# Minibinder variants against an archaeal universal stress protein

Target, a universal stress protein from Archaea: MESRGVLMEPIFKKILVPIDGSDASLHAAKKAIHLAQNLDAKIIVMHVINKFEIRKYLEVSHEDEEKVKKELQEYGFRYLGHVKDLAKTSEVPVEMILAEGIPAEEIINSSKKEHIDLIVIGSSGGTGFRRRLLGSTTDRVIRWSEGVPVLVITY

Starting binder: NEEEELQKEFEARLMRLYFLEQQVEEKEEEEEEESGGGGADADAEDPIDDEEFDKRFRKLLQADRDGKATEESIKQADKLIEKLEARLAQ

In silico complex, binder last:
Amino acid sequence: MESRGVLMEPIFKKILVPIDGSDASLHAAKKAIHLAQNLDAKIIVMHVINKFEIRKYLEVSHEDEEKVKKELQEYGFRYLGHVKDLAKTSEVPVEMILAEGIPAEEIINSSKKEHIDLIVIGSSGGTGFRRRLLGSTTDRVIRWSEGVPVLVITY
Amino acid sequence: NEEEELQKEFEARLMRLYFLEQQVEEKEEEEEEESGGGGADADAEDPIDDEEFDKRFRKLLQADRDGKATEESIKQADKLIEKLEARLAQ
């Protein structure tokens, strides 16, 4: 019985992949799909519509809130759908989550709700010049994960 | 509707905190670039203070998510706002 829970079971079965429509996040998603394929795992691809950025935009533009939110949802599903198609081509099971809120918070809350084993996320910075090599979302995901491994994909 | 008004005030403060933090981060990055970006002094900024700020900000975000803003929530948000405004004034 000693080896049963340590060596016999896959360590990663559910992989959360946050994306924001950037090339860096898509690169991370492709890496996550390849990893999931090799591990016989599923992925949950996630996009977060940033509620404070929306509100700031609405205050400046004076556009209709319902129209803007609907457009952002359509863009979000387009980003998610692209990754879903890539996962299906690689025969990796995939689910999509579209959320609204603060990205790092929503990512961590979803990881708990979905019982995620691994978060695969892109570094949003990419330059080695800054003191912080990671974007604020990625940095906070690492700090807030509470024991869920985080794999950072540089671009 | 007193609870709705309180929630609106709390959300406004969270939004202000979110963007103030970006402004502080941009200012600090500019100062590092002017000094040559060499991490001139690892002790210049107290890491414990940054971790405590982040922990408190996270708690406020959770309260907002639960829709249970209180007068204490607003008070705590205002304390963090004052801290960031003081850093911008330096």
């Amino acid at each position: 019985m000693e080896s049963r829970g340590v060596l016999m079971e896959p360590i990663f079965k559910k992989i959360l992949v946050p994306i924001d429509g950037s090339d860096a996040s898509l690169h991370a998603a492709k890496k996550a799909i390849h990893l999931a394929q090799n591990l016989d795992a599923k992925i949950i691809v996630m996009h977060v519509i940033n509620k404070f950025e929306i509100r700031k935009y609405l205050e400046v533009s004076h556009e209709d809130e319902e129209k803007v939110k609907k457009e952002l949802q359509e863009y979000g599903f387009r980003y998610l759908g692209h990754v879903k198609d890539l996962a299906k081509t690689s025969e990796v099971p995939v689910e999509m989550i579209l959320a609204e809120g603060i990205p790092a918070e929503e990512i961590i809350n979803s990881s708990k709700k979905e019982h995620i084993d691994l978060i695969v996320i892109g570094s949003s910075g990419g330059t080695g010049f800054r003191r912080r090599l990671l974007g604020s979302t990625t940095d906070r995901v690492i700090r807030w994960s509470e024991g869920v491994p985080v794999l950072v994909i540089t671009y | 509707n007193e609870e709705e008004e309180l929630q609106k005030e709390f959300e406004a403060r969270l939004m202000r905190l979110y963007f103030l933090e970006q402004q502080v981060e941009e200012k600090e990055e500019e100062e590092e670039e002017e000094s040559g970006g060499g991490g001139a002094d690892a002790d210049a900024e107290d890491p414990i203070d940054d971790e405590e700020f982040d922990k408190r900000f996270r708690k406020l975000l959770q309260a907002d998510r639960d829709g249970k803003a209180t007068e204490e929530s607003i008070k705590q948000a205002d304390k963090l706002i004052e801290k960031l405004e003081a850093r911008l004034a330096q």

Every structure and outcome here reflects a computational prediction of the interface, not a laboratory measurement.

## M15W+E33L+E51N+R58M

Problem: Binder M15 rests on target F52, R55 and K56, while binder R58 engages target W144 and E146. The other two contribute little contact. What does replacing all four do?

Solution: Predicted affinity is far lower. No reliable pose emerges, so contacts cannot identify the cause.

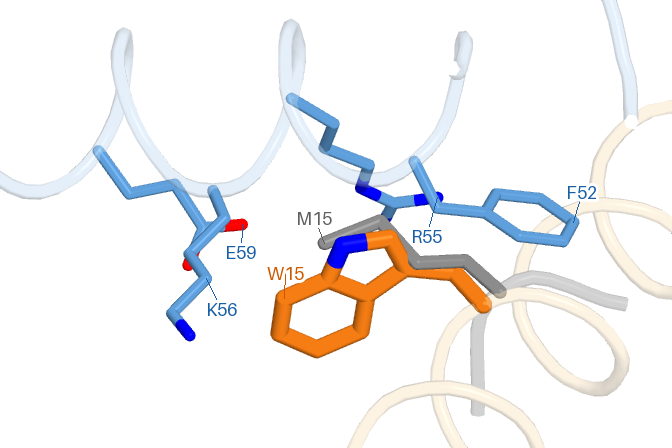
M15W beside target F52, R55, K56 and E59, with the old side chain gray, the new orange and target residues blue. Throughout, dashed lines are the polar contacts of just the one model drawn; only those that persist from model to model count as bonds in the text.

## L14I+E21L

Problem: Binder L14 lies against target F52, and binder E21 forms a salt bridge with target R140. How do isoleucine and leucine compare?

Solution: The variant greatly underperforms in silico. I14 loses steady contact and L21 only grazes target R140. Altered branching and the missing negative charge may both matter.

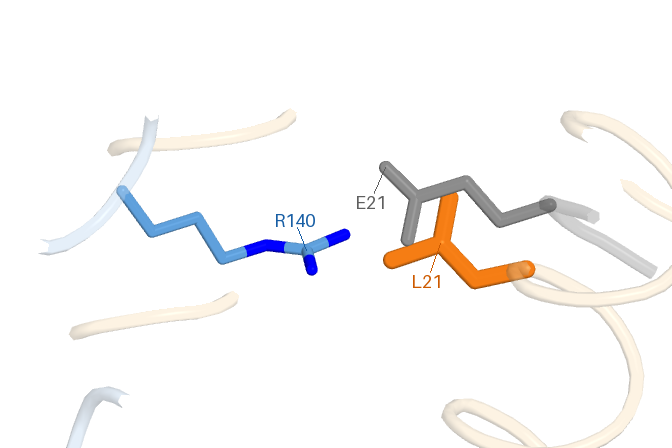
E21L beside target R140.

## A12D+Q22N+E26D+E29N

Problem: Binder A12 and Q22 graze target R55 and E53, respectively. Binder E26 has no steady partner, and E29 pairs with target R130. How do these polar replacements fare?

Solution: The variant outperforms in silico and becomes the parent sequence. D12 forms a salt bridge with target R55, N22 hydrogen-bonds to target R140, and N29 meets target L133. Giving those arginines polar partners plausibly helps.

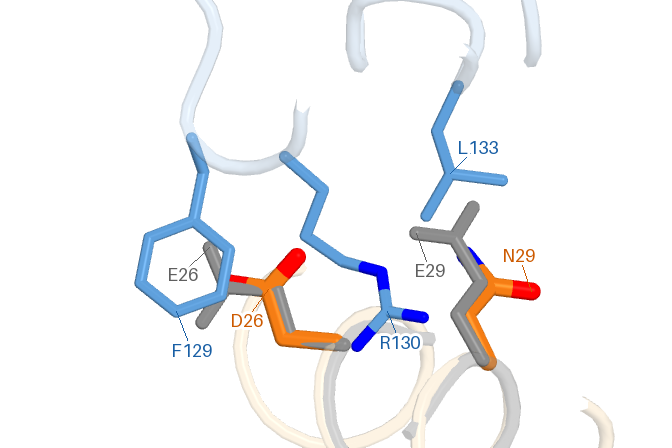
E29N and E26D near target F129, R130 and L133, with the old binder overlaid on the new pose.

## F19Y+E30A+K55R

Problem: Binder F19 covers target F52, E53 and K56. Binder E30 pairs with target R130, while binder K55 lacks a partner. What follows from replacing them?

Solution: Predicted affinity is lower. The pose shifts, Y19 retains only target K56, and A30 loses the salt bridge. The added hydroxyl may suit this patch poorly.

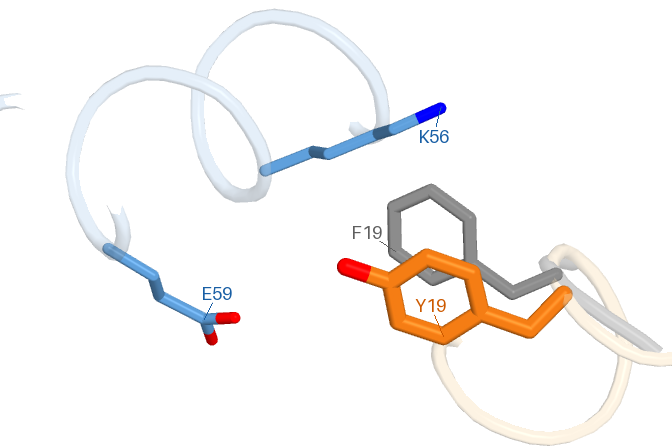
F19Y near target K56 and E59, with the old binder overlaid on the new pose.

## E11Y+F19V+F57L

Problem: Binder E11 skims target F52 and R55, beside the patch under binder F19. Binder F57 leans on target W144. What if one ring is added and two removed?

Solution: The variant is inferior by the score. In a shifted pose, Y11 contacts target K51, F52 and R55, but binder V19 and L57 largely disengage. The new ring apparently cannot offset the lost packing.

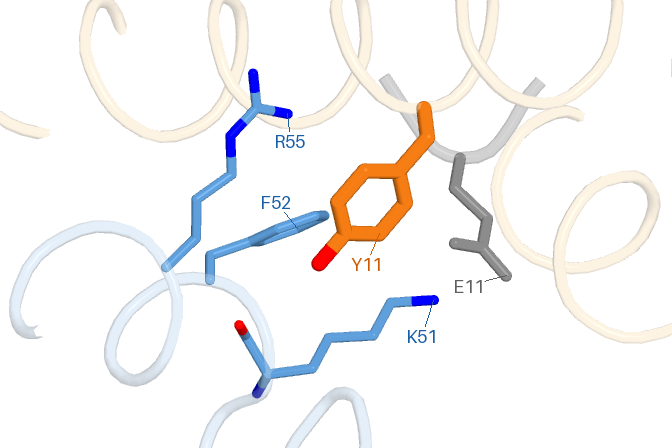
E11Y beside target K51, F52 and R55.

## Y18I+F57N+R65F

Problem: Binder Y18 hydrogen-bonds to target N50 and contacts target F52, I102 and R140. Binder F57 meets target W144, and binder R65 pairs with target E105 and E106. How do their replacements compare?

Solution: Together they underperform in silico. The pose moves, I18 loses the hydrogen bond, N57 scarcely reaches target W144, and F65 packs without salt bridges. Nonpolar contact seems an incomplete substitute for these polar interactions.

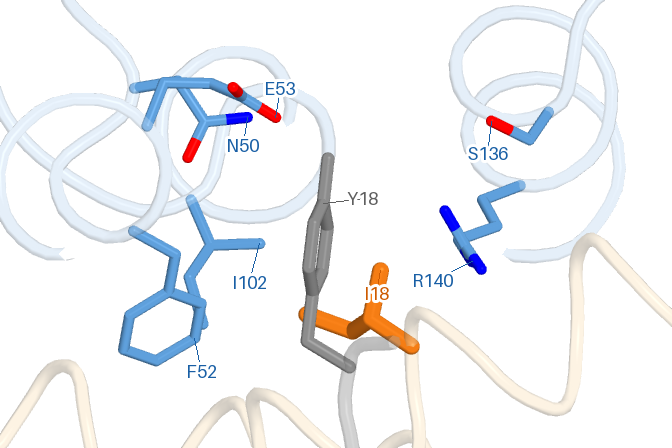
Y18I among target N50, F52, I102 and R140.

## F19Q+L61N

Problem: Binder F19 covers target F52, E53 and K56, and binder L61 nestles among target I102, E105 and W144. What happens when both become amides?

Solution: Predicted affinity is much lower. Q19 has no steady contact, while N61 hydrogen-bonds to target E105 but leaves target W144. Lost hydrophobic packing probably outweighs the new bond.

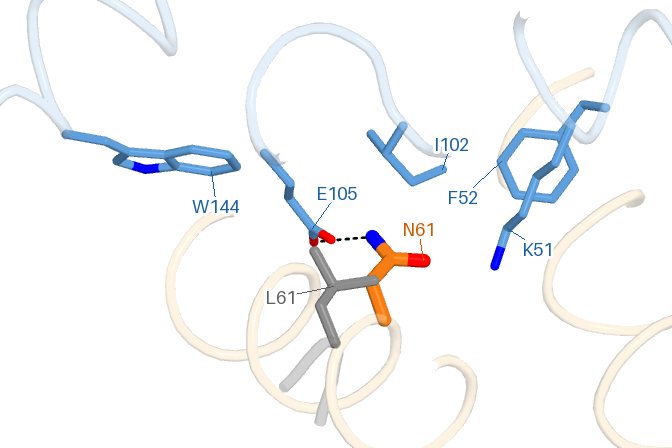
L61N near target I102, E105 and W144.

## N22L+D50Q

Problem: Binder N22 hydrogen-bonds to target R140, and binder D50 has no steady partner. What do leucine and glutamine bring?

Solution: Superior by the score, this variant becomes the parent sequence. L22 only brushes target S136 and R140, while binder Q50 settles against target R143. That added packing may account for the gain, though neither replacement is tested alone.

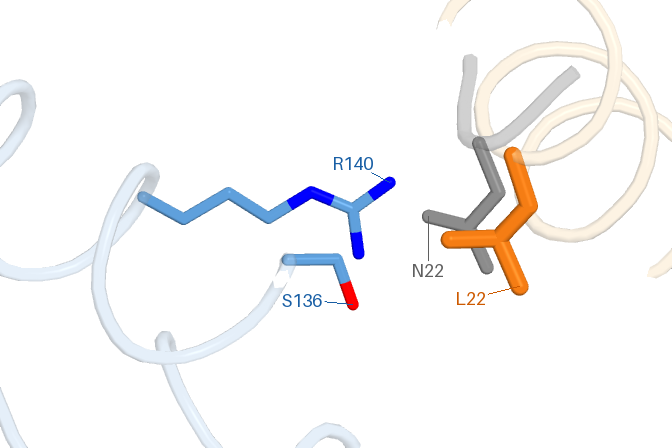
N22L beside target S136 and R140.

## L14A+F57Y

Problem: Binder L14 and F57 contact target F52 and W144, respectively. What comes of shortening one and adding a hydroxyl to the other?

Solution: The variant underperforms in silico. Both contacts persist, and binder E25 gains a salt bridge with target R140, so the contacts leave the decline unexplained.

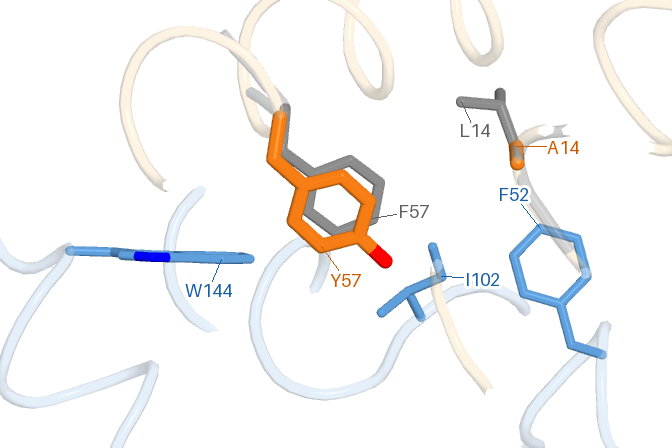
F57Y and L14A near target F52, I102 and W144.

## E33A+G39V

Problem: Neither binder E33, in a loop, nor G39, in the second helix, steadily touches the target. What do nonpolar replacements do here?

Solution: Predicted affinity is essentially unchanged, and the parent sequence stays. Neither new residue engages the target, which probably explains the tolerance.

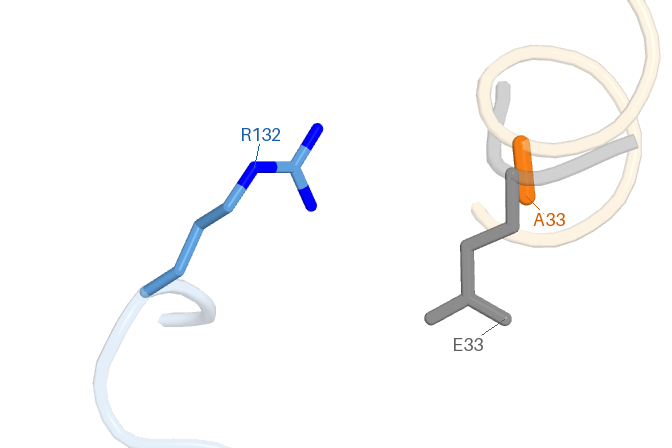
E33A near target R132.

## L22N+E25I+Q76E

Problem: Binder L22 brushes target S136 and R140. Binder E25 touches target S136 near the like-charged target D139, and binder Q76 has no partner. How do these replacements fare?

Solution: Predicted affinity is higher, making this the parent sequence. N22 hydrogen-bonds to target S136 and R140, and binder I25 lies against target S136 and D139. Relief of charge repulsion is a plausible cause. Position 22 has accompanied gains in both directions, so its own contribution is uncertain.

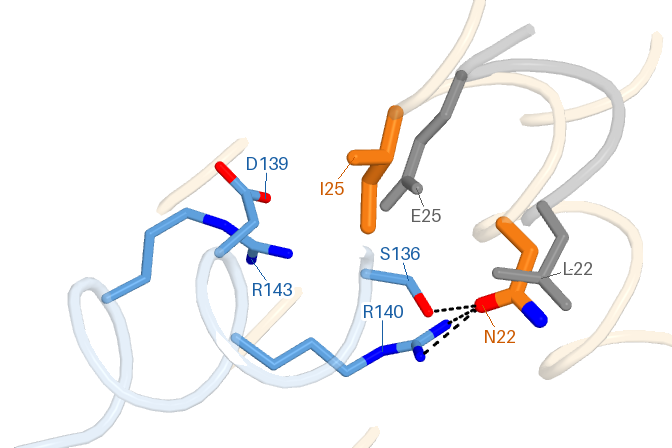
E25I and L22N near target S136, D139, R140 and R143.

## N29F+Q50W+R58S

Problem: Binder N29 hydrogen-bonds to the backbone of target L134, binder Q50 meets target R143, and binder R58 engages target W144 and E146. What do two aromatics and a serine change?

Solution: The variant is far inferior by the score. F29 touches target R130 instead, W50 hardly reaches target R143, and S58 disengages. Binder I25 also loses its packing, so the cost may be spread over several sites.

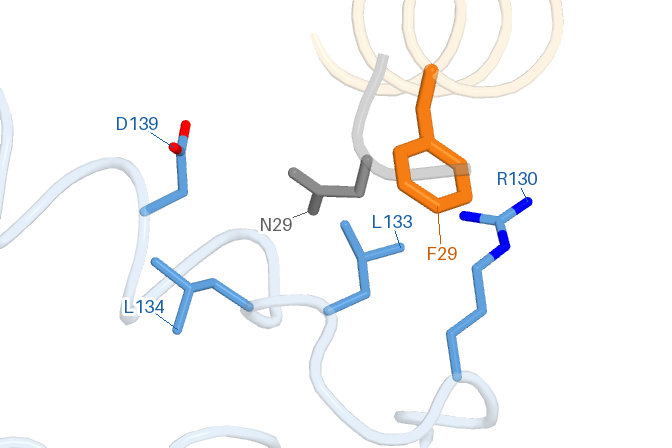
N29F near target R130, L133, L134 and D139.

## E11D+L14A+M15F+L61F

Problem: Binder L14 and M15 sit on target F52, which binder E11 skims. Binder L61 contacts target I102, E105 and W144. How do two shorter side chains and two new rings perform?

Solution: They underperform in silico. D11 gains a backbone hydrogen bond with target R55 and F15 keeps methionine's partners, but A14 nearly loses contact and F61 leaves target E105 and W144. Poorer fit at binder positions 14 and 61 may be responsible.

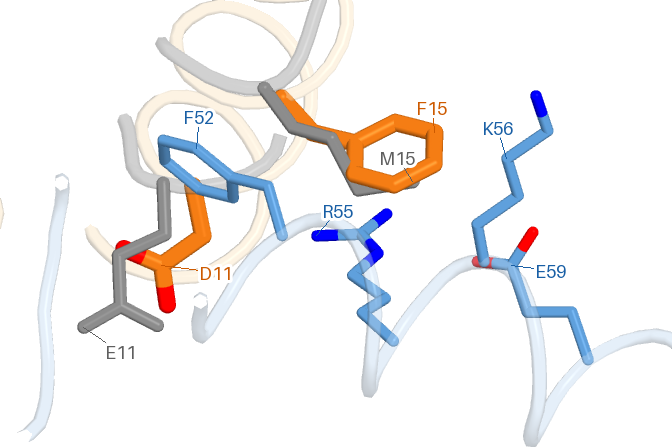
M15F and E11D beside target F52, R55, K56 and E59.

## F19D+L61Q+R65N

Problem: Binder F19 and L61 reach target F52 and W144, respectively, while binder R65 pairs with target E105 and E106. What results from an acid and two amides?

Solution: Predicted affinity falls sharply. D19 pairs with target K56 and Q61 hydrogen-bonds to target E105, but both leave their aromatic partners, and N65 loses the salt bridges. The new polar bonds seem too little compensation.

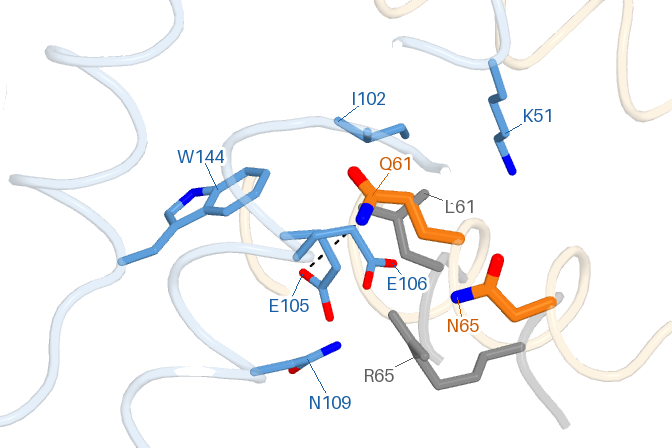
L61Q and R65N near target K51, I102, E105, E106 and W144.

## Y18D+I25L+E33I+F57W

Problem: Binder Y18 spans target N50, F52, I102 and R140. Binder I25 meets target S136 and D139, binder E33 grazes target R132 and L133, and binder F57 contacts target W144. What does replacing them do?

Solution: The variant underperforms by a wide margin in silico. D18 pairs with target R140 but gives up target N50 and I102. Binder L25 loosens, I33 and F19 disengage, and W57 keeps its partner. Removing the tyrosine may unsettle neighboring packing.

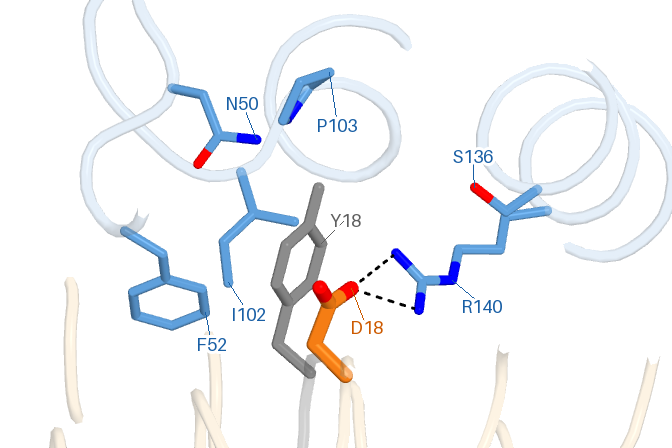
Y18D among target N50, F52, I102 and R140.

## N29S+E30D+R58M

Problem: Binder N29 bonds to the backbone of target L134, and binder E30 now lacks a steady partner. Binder R58 engages target W144 and E146, close to the positive target K112. How do these replacements compare?

Solution: The variant is about level by the score and is not carried forward. S29 touches target L133, D30 pairs with target R130, and M58 stays on target W144. Packing may matter more than charge at position 58, or the new salt bridge may offset the lost one.

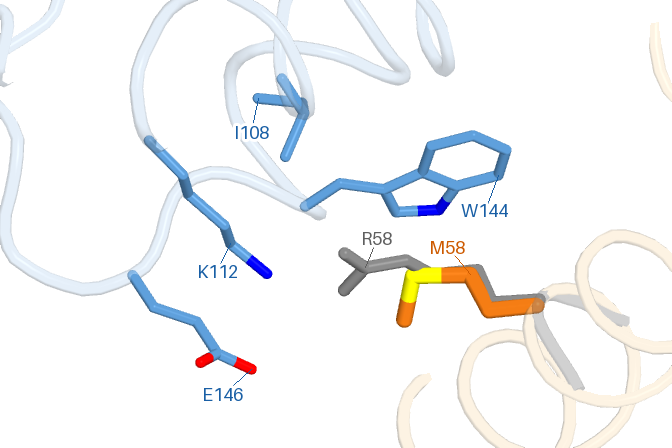
R58M near target I108, K112, W144 and E146.

## A12D+Q22N+E25I+E26D+E29N+D50Q+Q76E

The best design overall carries these replacements. Its predicted affinity is far higher than the starting binder's, and its interface is modelled with confidence.

Final binder: NEEEELQKEFEDRLMRLYFLENQVIDKENEEEEESGGGGADADAEDPIDQEEFDKRFRKLLQADRDGKATEESIKEADKLIEKLEARLAQ

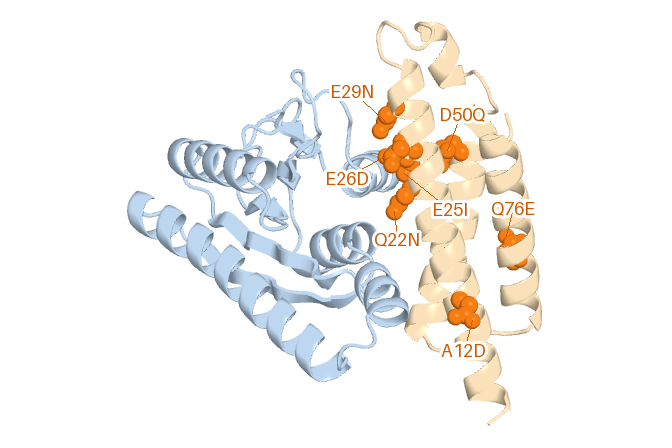
The final complex, with the target pale blue, the binder pale orange and side chains that differ from the start as orange spheres.

## What this target wants from a binder

Because replacements come in groups, preferences at single positions are inferences. On the binder's first helix, the predictions favor hydrophobic L14, M15 and F19 around target F52, with binder Y18 supplying both a ring and a hydrogen bond. They also favor acids at binder positions 12 and 21, facing target R55, R140 and R143, and an uncharged residue at position 25 beside target D139.

On the third helix, the predictions favor binder F57, L61 and a long side chain at 58 against target W144, with binder Q50 on target R143 and positive R65 facing target E105 and E106. Binder D54 and D64 also form salt bridges, but are never varied.

The changes to avoid are those that accompany lower predicted affinity: replacing the binder's rings at 18 and 19, making 61 polar, shortening 14, or removing the charge at 21 or 65.